Engineer: The target is the protease inhibitor Inh from Rhodobacterales, or possibly one domain of it: MMRCLVACLICAATPLWAEEPLDGAAFEARVTGKTLTFQVQGQSYGAEQYLPGRRVIWAFDGGPCHAGHWFEPDPGRICFRYDHDPGDLQCWAFFDDGGQLRARFEGALPQDDLIEARRSPVPLACPGPDVGV
The starting nanobody, numbered sequentially along its chain, is: QVQLQESGGGLVQAGGSLRLSCAASGSIPLLIKMGWYRQAPGKEREQVAGITLSGETNYADSVKGRFTISRDNDTVYLQMNSLKPEDTAVYYCAARRAFGSGGSDKYDYWGQGTQVTVSS

Computed backbone of the complex, before any changes:
């Protein structure tokens, strides 16, 4: 009868490696042609439609639409600029969290992340004058 | 949704100090900028100081070296030193959420204001 050696399970706490954010190419491939809704701390926050050419349309729930674009000034840093306030740059890191996007504003804590709640090919419904439709 | 409440205003003699506080409450979204504005009677509202979530600060030229803005989560402070009679105004707290309107105001939420009166 061979007695098994006591397996010393080294309960080394596996270091939680820091998640790497999506780079611009991976982000573009994930979002282009889709409308994503976002939540913060389980509450609906808003939705963004991602168009070809890195263009975007953002709306808060029940709010007006704001057109803009995104770009990647540094790897994994996704910055948004809206057309009627071009001096207001908002930069985010986007993580793939089990098939959902998680967006972290530059300098924010993880508890303030925006979480993708829904992804759909349906455009945002934008109230306003009939423009090119 | 979000309420901003200022405190710490009052009457002070010239050369004195005041510390203003502003706390956000309610269903607080991510506030990427917070700031202080003031409006004296018969004048337009003007920016006094601002602070971003990353800690970058800006000040009006008229208050540089005398006023200090600071932030702890969703609470913003304005330390006002070496106060002058021309600092007399209603002081307003303001905050901007992530993906805010991007409109001309640049701020989505405003407090009701707190009076600061500097006597000569």
């Amino acid at each position: 009868m061979m007695r098994c050696l006591v397996a010393c399970l080294i309960c080394a706490a596996t270091p939680l490696w820091a998640e790497e954010p999506l780079d611009g190419a991976a982000f573009e491939a994930r979002v282009t042609g889709k409308t994503l809704t976002f939540q913060v701390q389980g509450q609906s926050y808003g939705a963004e439609q991602y168009l070809p050419g890195r263009r975007v349309i953002w709306a808060f729930d029940g709010g007006p639409c704001h057109a803009g674009h995104w770009f990647e000034p540094d790897p994994g840093r996704i910055c948004f600029r809206y057309d009627h306030d071009p001096g207001d740059l908002q930069c985010w890191a986007f993580f793939d969290d089990g098939g959902q996007l998680r967006a972290r504003f530059e300098g924010a804590l993880p508890q303030d992340d925006l979480i993708e709640a829904r992804r759909s090919p349906v455009p945002l419904a934008c109230p306003g004058p009939d423009v090119g439709v | 949704q979000v309420q901003l409440q200022e405190s710490g205003g009052g009457l002070v003699q010239a050369g004195g100090s005041l510390r203003l506080s502003c706390a956000a409450s309610g269903s607080i979204p991510l506030l990427i900028k917070m700031g202080w504005y003031r409006q004296a009677p018969g004048k337009e509202r003007e920016q006094v100081a601002g602070i971003t979530l990353s800690g970058e600060t800006n000040y009006a030229d008229s208050v540089k070296g005398r006023f200090t803005i600071s932030r702890d989560n969703d609470t913003v402070y304005l330390q006002m030193n070496s106060l002058k009679p021309e600092d007399t105004a209603v002081y307003y707290c303001a905050a901007r959420r992530a993906f805010g309107s991007g409109g001309s105001d640049k701020y989505d939420y405003w407090g009701q204001g707190t009076q600061v009166t500097v006597s000569s």

Analyst: Every structure and binding effect here is inferred by computation, not observed.

Engineer: The binder's R96, in CDR3, forms salt bridges with the target's D85 and D88. In what direction, if any, would R96K move predicted binding?

Analyst: It stays about where it is. Lysine keeps both salt bridges, so either positive side chain seems to serve. We retain R96.

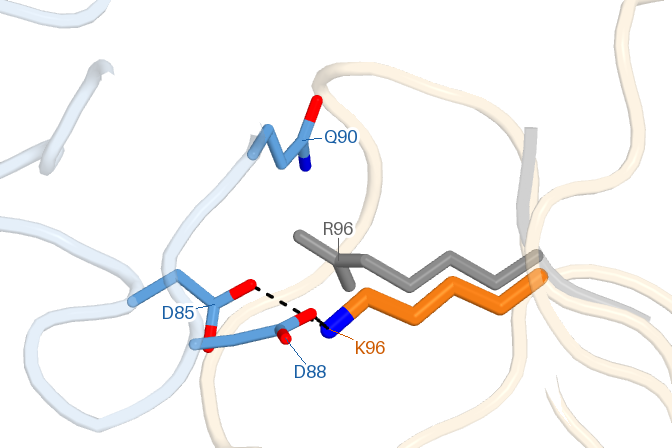
R96K near the target's D85, D88 and Q90, with the old side chain gray, the new one orange and target residues blue. Throughout, dashed lines are the polar contacts of just the one model drawn; the text goes by what most predictions agree on, which may be fewer bonds.

Engineer: L53, in CDR2, lies against the target's F105, G107 and A108. True or false: L53I strengthens predicted binding.

Analyst: True, and this becomes the best design so far. Isoleucine keeps F105 and A108 and trades G107 for D112, while the binder's L30 gains the target's Y45. Branching nearer the backbone may fit this patch better.

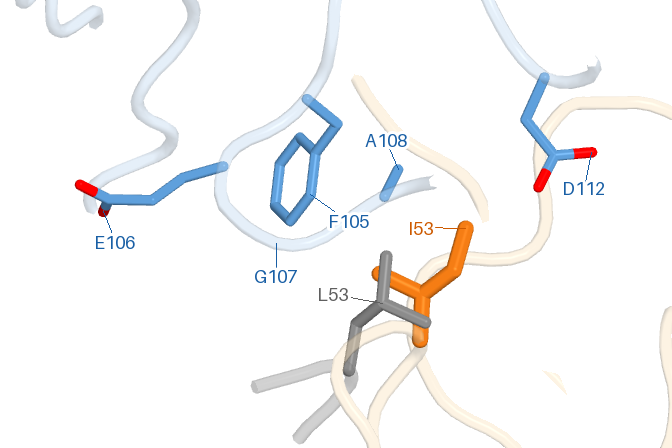
L53I beside the target's F105, A108 and D112.

Engineer: A98, in CDR3, touches the target's W92 and hydrogen-bonds through its backbone to Y45. Is it true that A98Q would leave predicted binding unaffected?

Analyst: No, it would drop sharply. The mutant has no reliable modelled placement, so its contacts are unknown. Glutamine is probably too large for this spot.

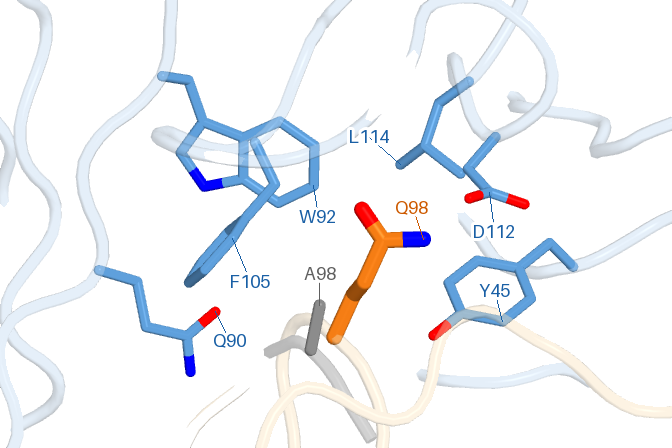
A98Q with the target's Y45, Q90 and W92.

Engineer: G102, in CDR3, grazes the target's D85. Is G102S a predicted gain in affinity?

Analyst: No, it is essentially unchanged. Serine hydrogen-bonds to the backbone of the target's H84, while the binder's I53 loses D112. An added hydrogen bond need not pay, since it replaces bonds to water. We keep glycine.

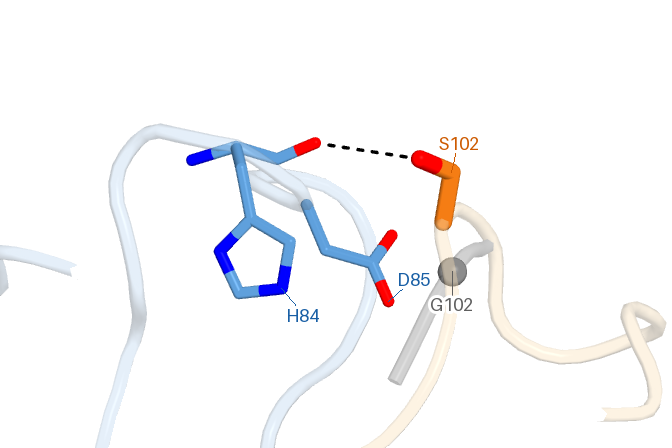
G102S near the target's H84 and D85.

Engineer: Next door, G103 makes a backbone hydrogen bond to the target's D85. Does G103L sacrifice predicted binding strength?

Analyst: No, strength is preserved, though without a gain we keep G103. Leucine only brushes H84 and D85, the hydrogen bond goes, and I53 again loses D112. Neither contact appears essential.

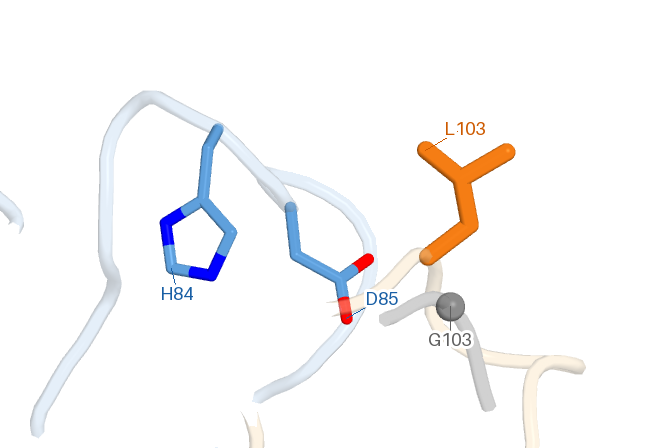
G103L near the target's H84 and D85.

Engineer: L30, in CDR1, nestles among the target's Y45, W92, D112 and L114. Consider L30W. Does it raise, lower or preserve predicted binding?

Analyst: It lowers it greatly, and no trustworthy complex emerges. Tryptophan's rigid double ring probably cannot fit where leucine does.

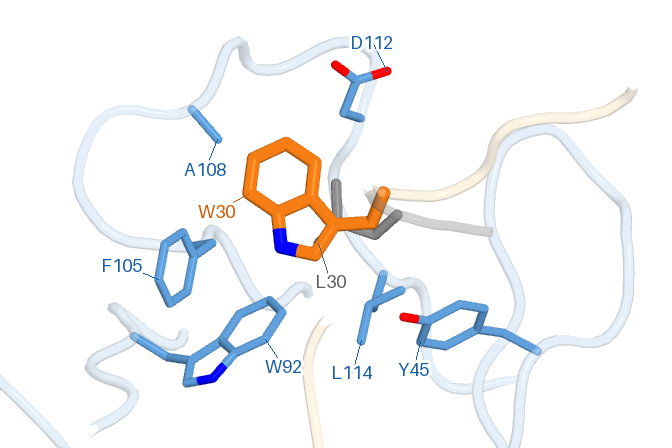
L30W among the target's Y45, W92, D112 and L114.

Engineer: S27, in CDR1, just reaches the target's Q43. Which way, if any, would S27F move predicted binding?

Analyst: Neither way, so S27 stays. Phenylalanine rests against V40 and Q43, and the binder's R97 gains Y45. However, L30 swaps Y45 and W92 for F105 and A108, and I53 loses D112. The gains and losses may cancel.

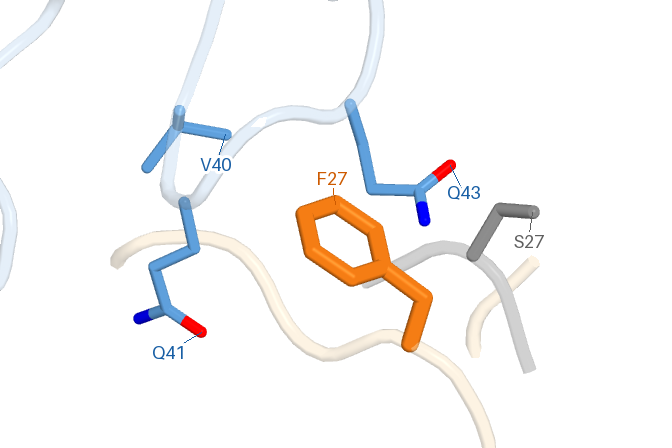
S27F beside the target's V40, Q41 and Q43.

Engineer: F99, in CDR3, contacts the target's W58, F80, Y82 and W92, and its backbone hydrogen-bonds to Q90. True or false: F99L strengthens predicted binding.

Analyst: False; it is about the same, and we keep F99. Leucine holds all those contacts except F80, while I53 loses D112. An aromatic ring seems unnecessary here.

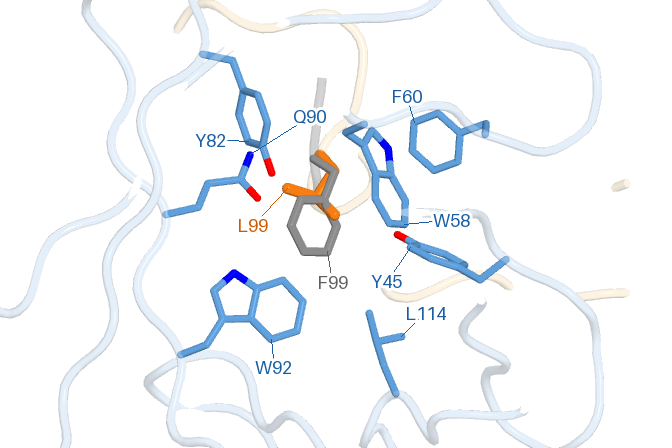
F99L among the target's W58, Y82, Q90 and W92.

Engineer: Back to L30, against the target's Y45, W92, D112 and L114. Would L30M leave predicted binding unaffected?

Analyst: No, it would drop. Methionine exchanges Y45 for F105, and I53 loses D112. Though also hydrophobic, its flexible, unbranched chain may fill the space less well.

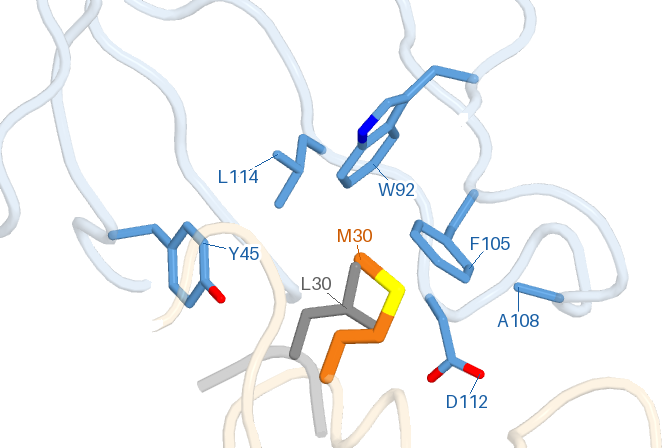
L30M among the target's Y45, W92, F105 and L114.

Engineer: At that same largely hydrophobic site, is L30R a predicted gain in affinity?

Analyst: No, it reduces it. Arginine abandons leucine's partners for F105 and A108, with no salt bridge to D112. The binder's I32 gains Q90, but I53 loses D112 and S54 loses G107. A long, charged side chain probably suits this site poorly.

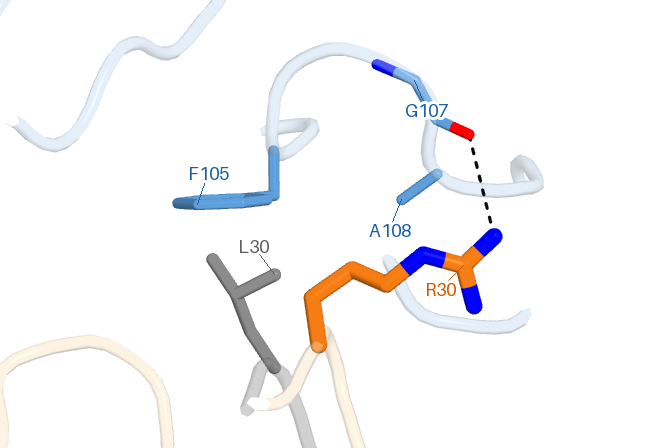
L30R near the target's F105, G107 and A108, with the old binder laid onto the new pose.

Engineer: P29, in CDR1, leans on the target's Y45. Does P29S sacrifice predicted binding strength?

Analyst: No, strength improves, making L53I+P29S the best design so far. Serine only skims Y45 and I53 loses D112, but the binder's I28 gains contact with the target's Q41 and a backbone hydrogen bond to Q43. Removing proline's rigid ring may let the loop settle against the target.

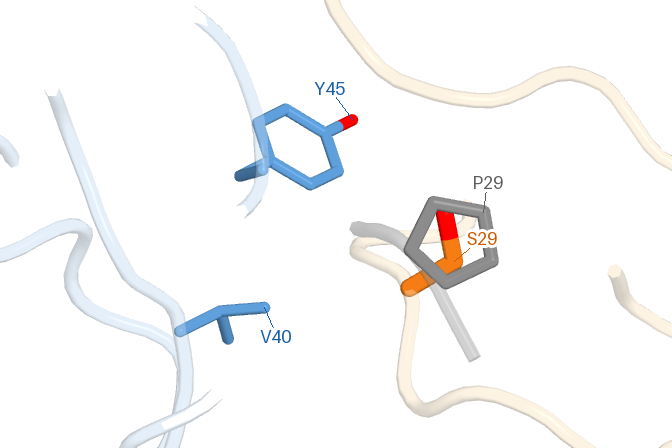
P29S near the target's V40 and Y45.

Engineer: I53 now sits against the target's F105 and A108. Consider the reversal, I53L. Does it raise, lower or preserve predicted binding?

Analyst: It lowers it. Leucine touches the same residues, but the binder's I28 loses its hydrogen bond to Q43. The shape at 53 may influence how the whole nanobody sits.

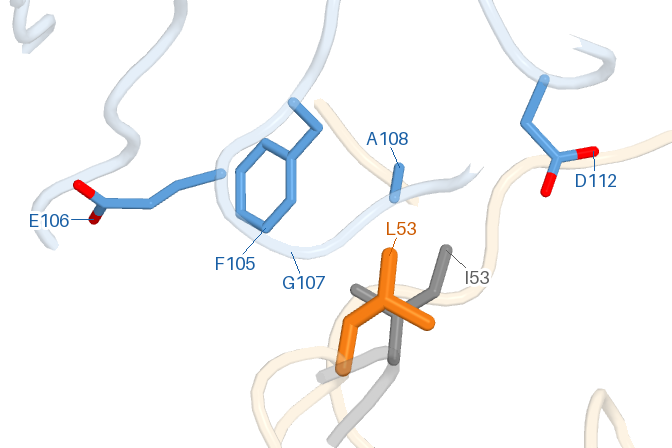
I53L beside the target's F105 and A108.

Engineer: In this background, F99 contacts the target's W58, F60, Y82 and W92, with its backbone bonded to Q90. How would F99L move predicted binding now?

Analyst: It stays put. Leucine preserves all those contacts, again suggesting the ring is dispensable. The change is not carried forward.

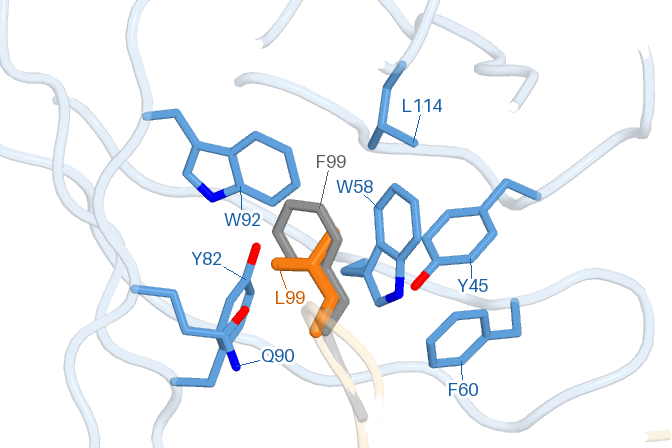
F99L among the target's W58, F60, Y82 and W92.

Engineer: R97, in CDR3, lies along the target's F60. True or false: R97W strengthens predicted binding.

Analyst: False; it gets much weaker, with no dependable binding geometry. Tryptophan may be too bulky, or arginine's charge may matter near this acidic target. This mutant cannot separate the two.

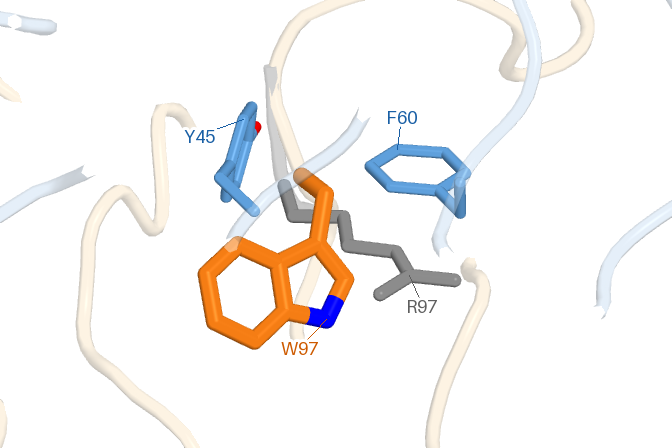
R97W near the target's Y45 and F60.

Engineer: G100, in CDR3, lightly touches the target's F60, H84 and Q90. Is it true that G100E would leave predicted binding unaffected?

Analyst: No, it would fall. Glutamate grazes F60, D88 and Q90, and the binder's I28 loses its hydrogen bond to Q43. Repulsion from the target's D88 is a plausible cause, as is lost glycine flexibility.

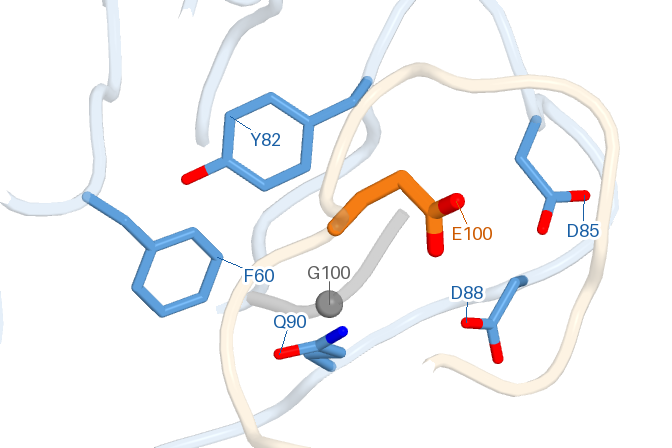
G100E near the target's F60, D85, D88 and Q90.

Engineer: F99 still has its aromatic partners on the target, W58, F60, Y82 and W92, and its backbone bond to Q90. Is F99G a predicted gain in affinity?

Analyst: Yes, affinity improves, and L53I+P29S+F99G is the best design so far. Only the hydrogen bond to Q90 remains, so the contacts do not explain the gain. Perhaps glycine relieves crowding or backbone strain that both phenylalanine and leucine impose.

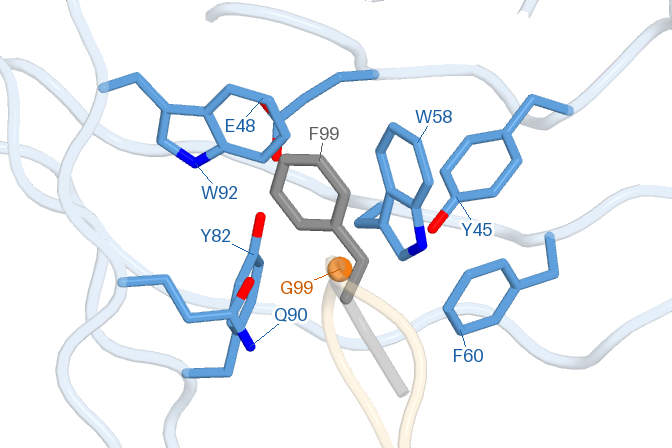
F99G with the target's W58, F60, Y82, Q90 and W92.

Engineer: With G99 in place, I53 still meets the target's F105 and A108. Does I53L sacrifice predicted strength here?

Analyst: Yes, it does. Leucine makes only glancing contact with F105, G107 and A108, and the binder's I28 loses V40, Q41 and its hydrogen bond to Q43. Isoleucine again seems to seat the nanobody better.

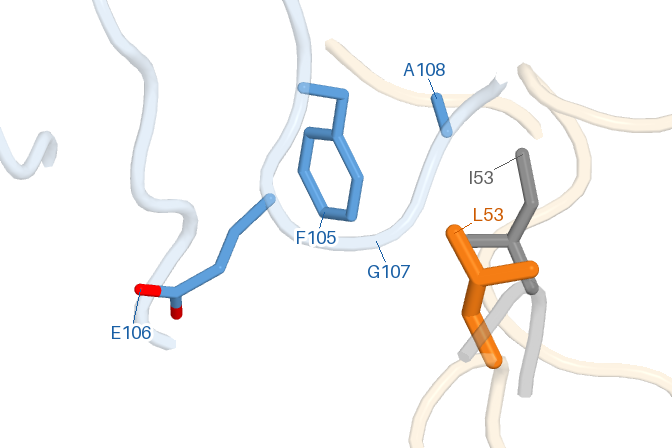
I53L beside the target's F105, G107 and A108.

Engineer: S101, in CDR3, brushes the target's F60, H66 and H84. Consider S101G. Does it raise, lower or preserve predicted binding?

Analyst: It preserves it. Glycine remains loosely near H66 and H84, suggesting that serine's side chain contributes little. We keep S101.

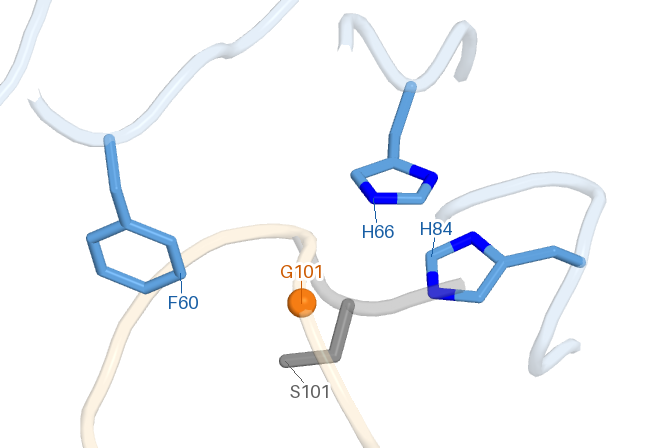
S101G near the target's F60, H66 and H84.

Engineer: Which design comes out best overall?

Analyst: P29S+L53I+F99G is predicted to bind far better than the start, with moderate confidence in its modelled interface. Its sequence is: QVQLQESGGGLVQAGGSLRLSCAASGSISLLIKMGWYRQAPGKEREQVAGITISGETNYADSVKGRFTISRDNDTVYLQMNSLKPEDTAVYYCAARRAGGSGGSDKYDYWGQGTQVTVSS

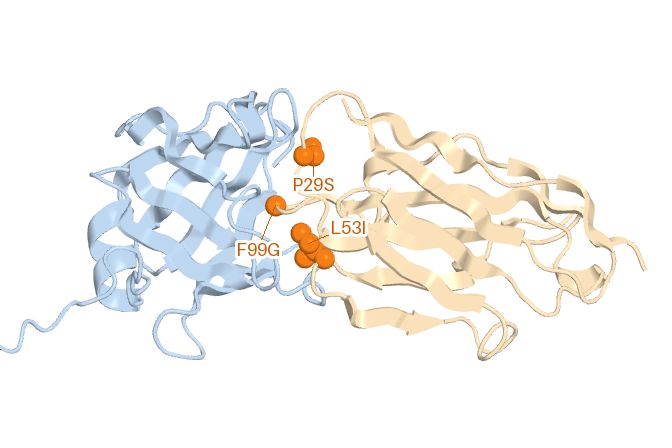
The whole final complex, with the target pale blue, the binder pale orange and side chains that differ from the start as orange spheres.

Engineer: What does this target want from a binder?

Analyst: The predictions favor branched hydrophobic side chains: leucine at binder position 30, against the target's Y45, W92 and D112, and isoleucine at 53, against F105 and A108. The binder's I28 and I32, never varied, add contacts around the target's V40 to Q43 and at Q90 and F105, respectively. Serine is preferred to proline at 29, apparently helping I28 engage.

In CDR3, they favor arginine or lysine at 96 facing the target's D85 and D88, arginine at 97 along F60, and small residues at 98 and 99, whose backbones bond to Y45 and Q90. The binder's G102 adds a backbone bond to the target's H66, though the changes tried at 101 to 103 make little difference.

They argue against tryptophan at 30 or 97, methionine or arginine at 30, leucine at 53, glutamine at 98 and glutamate at 100. Fit appears to matter more here than added bulk.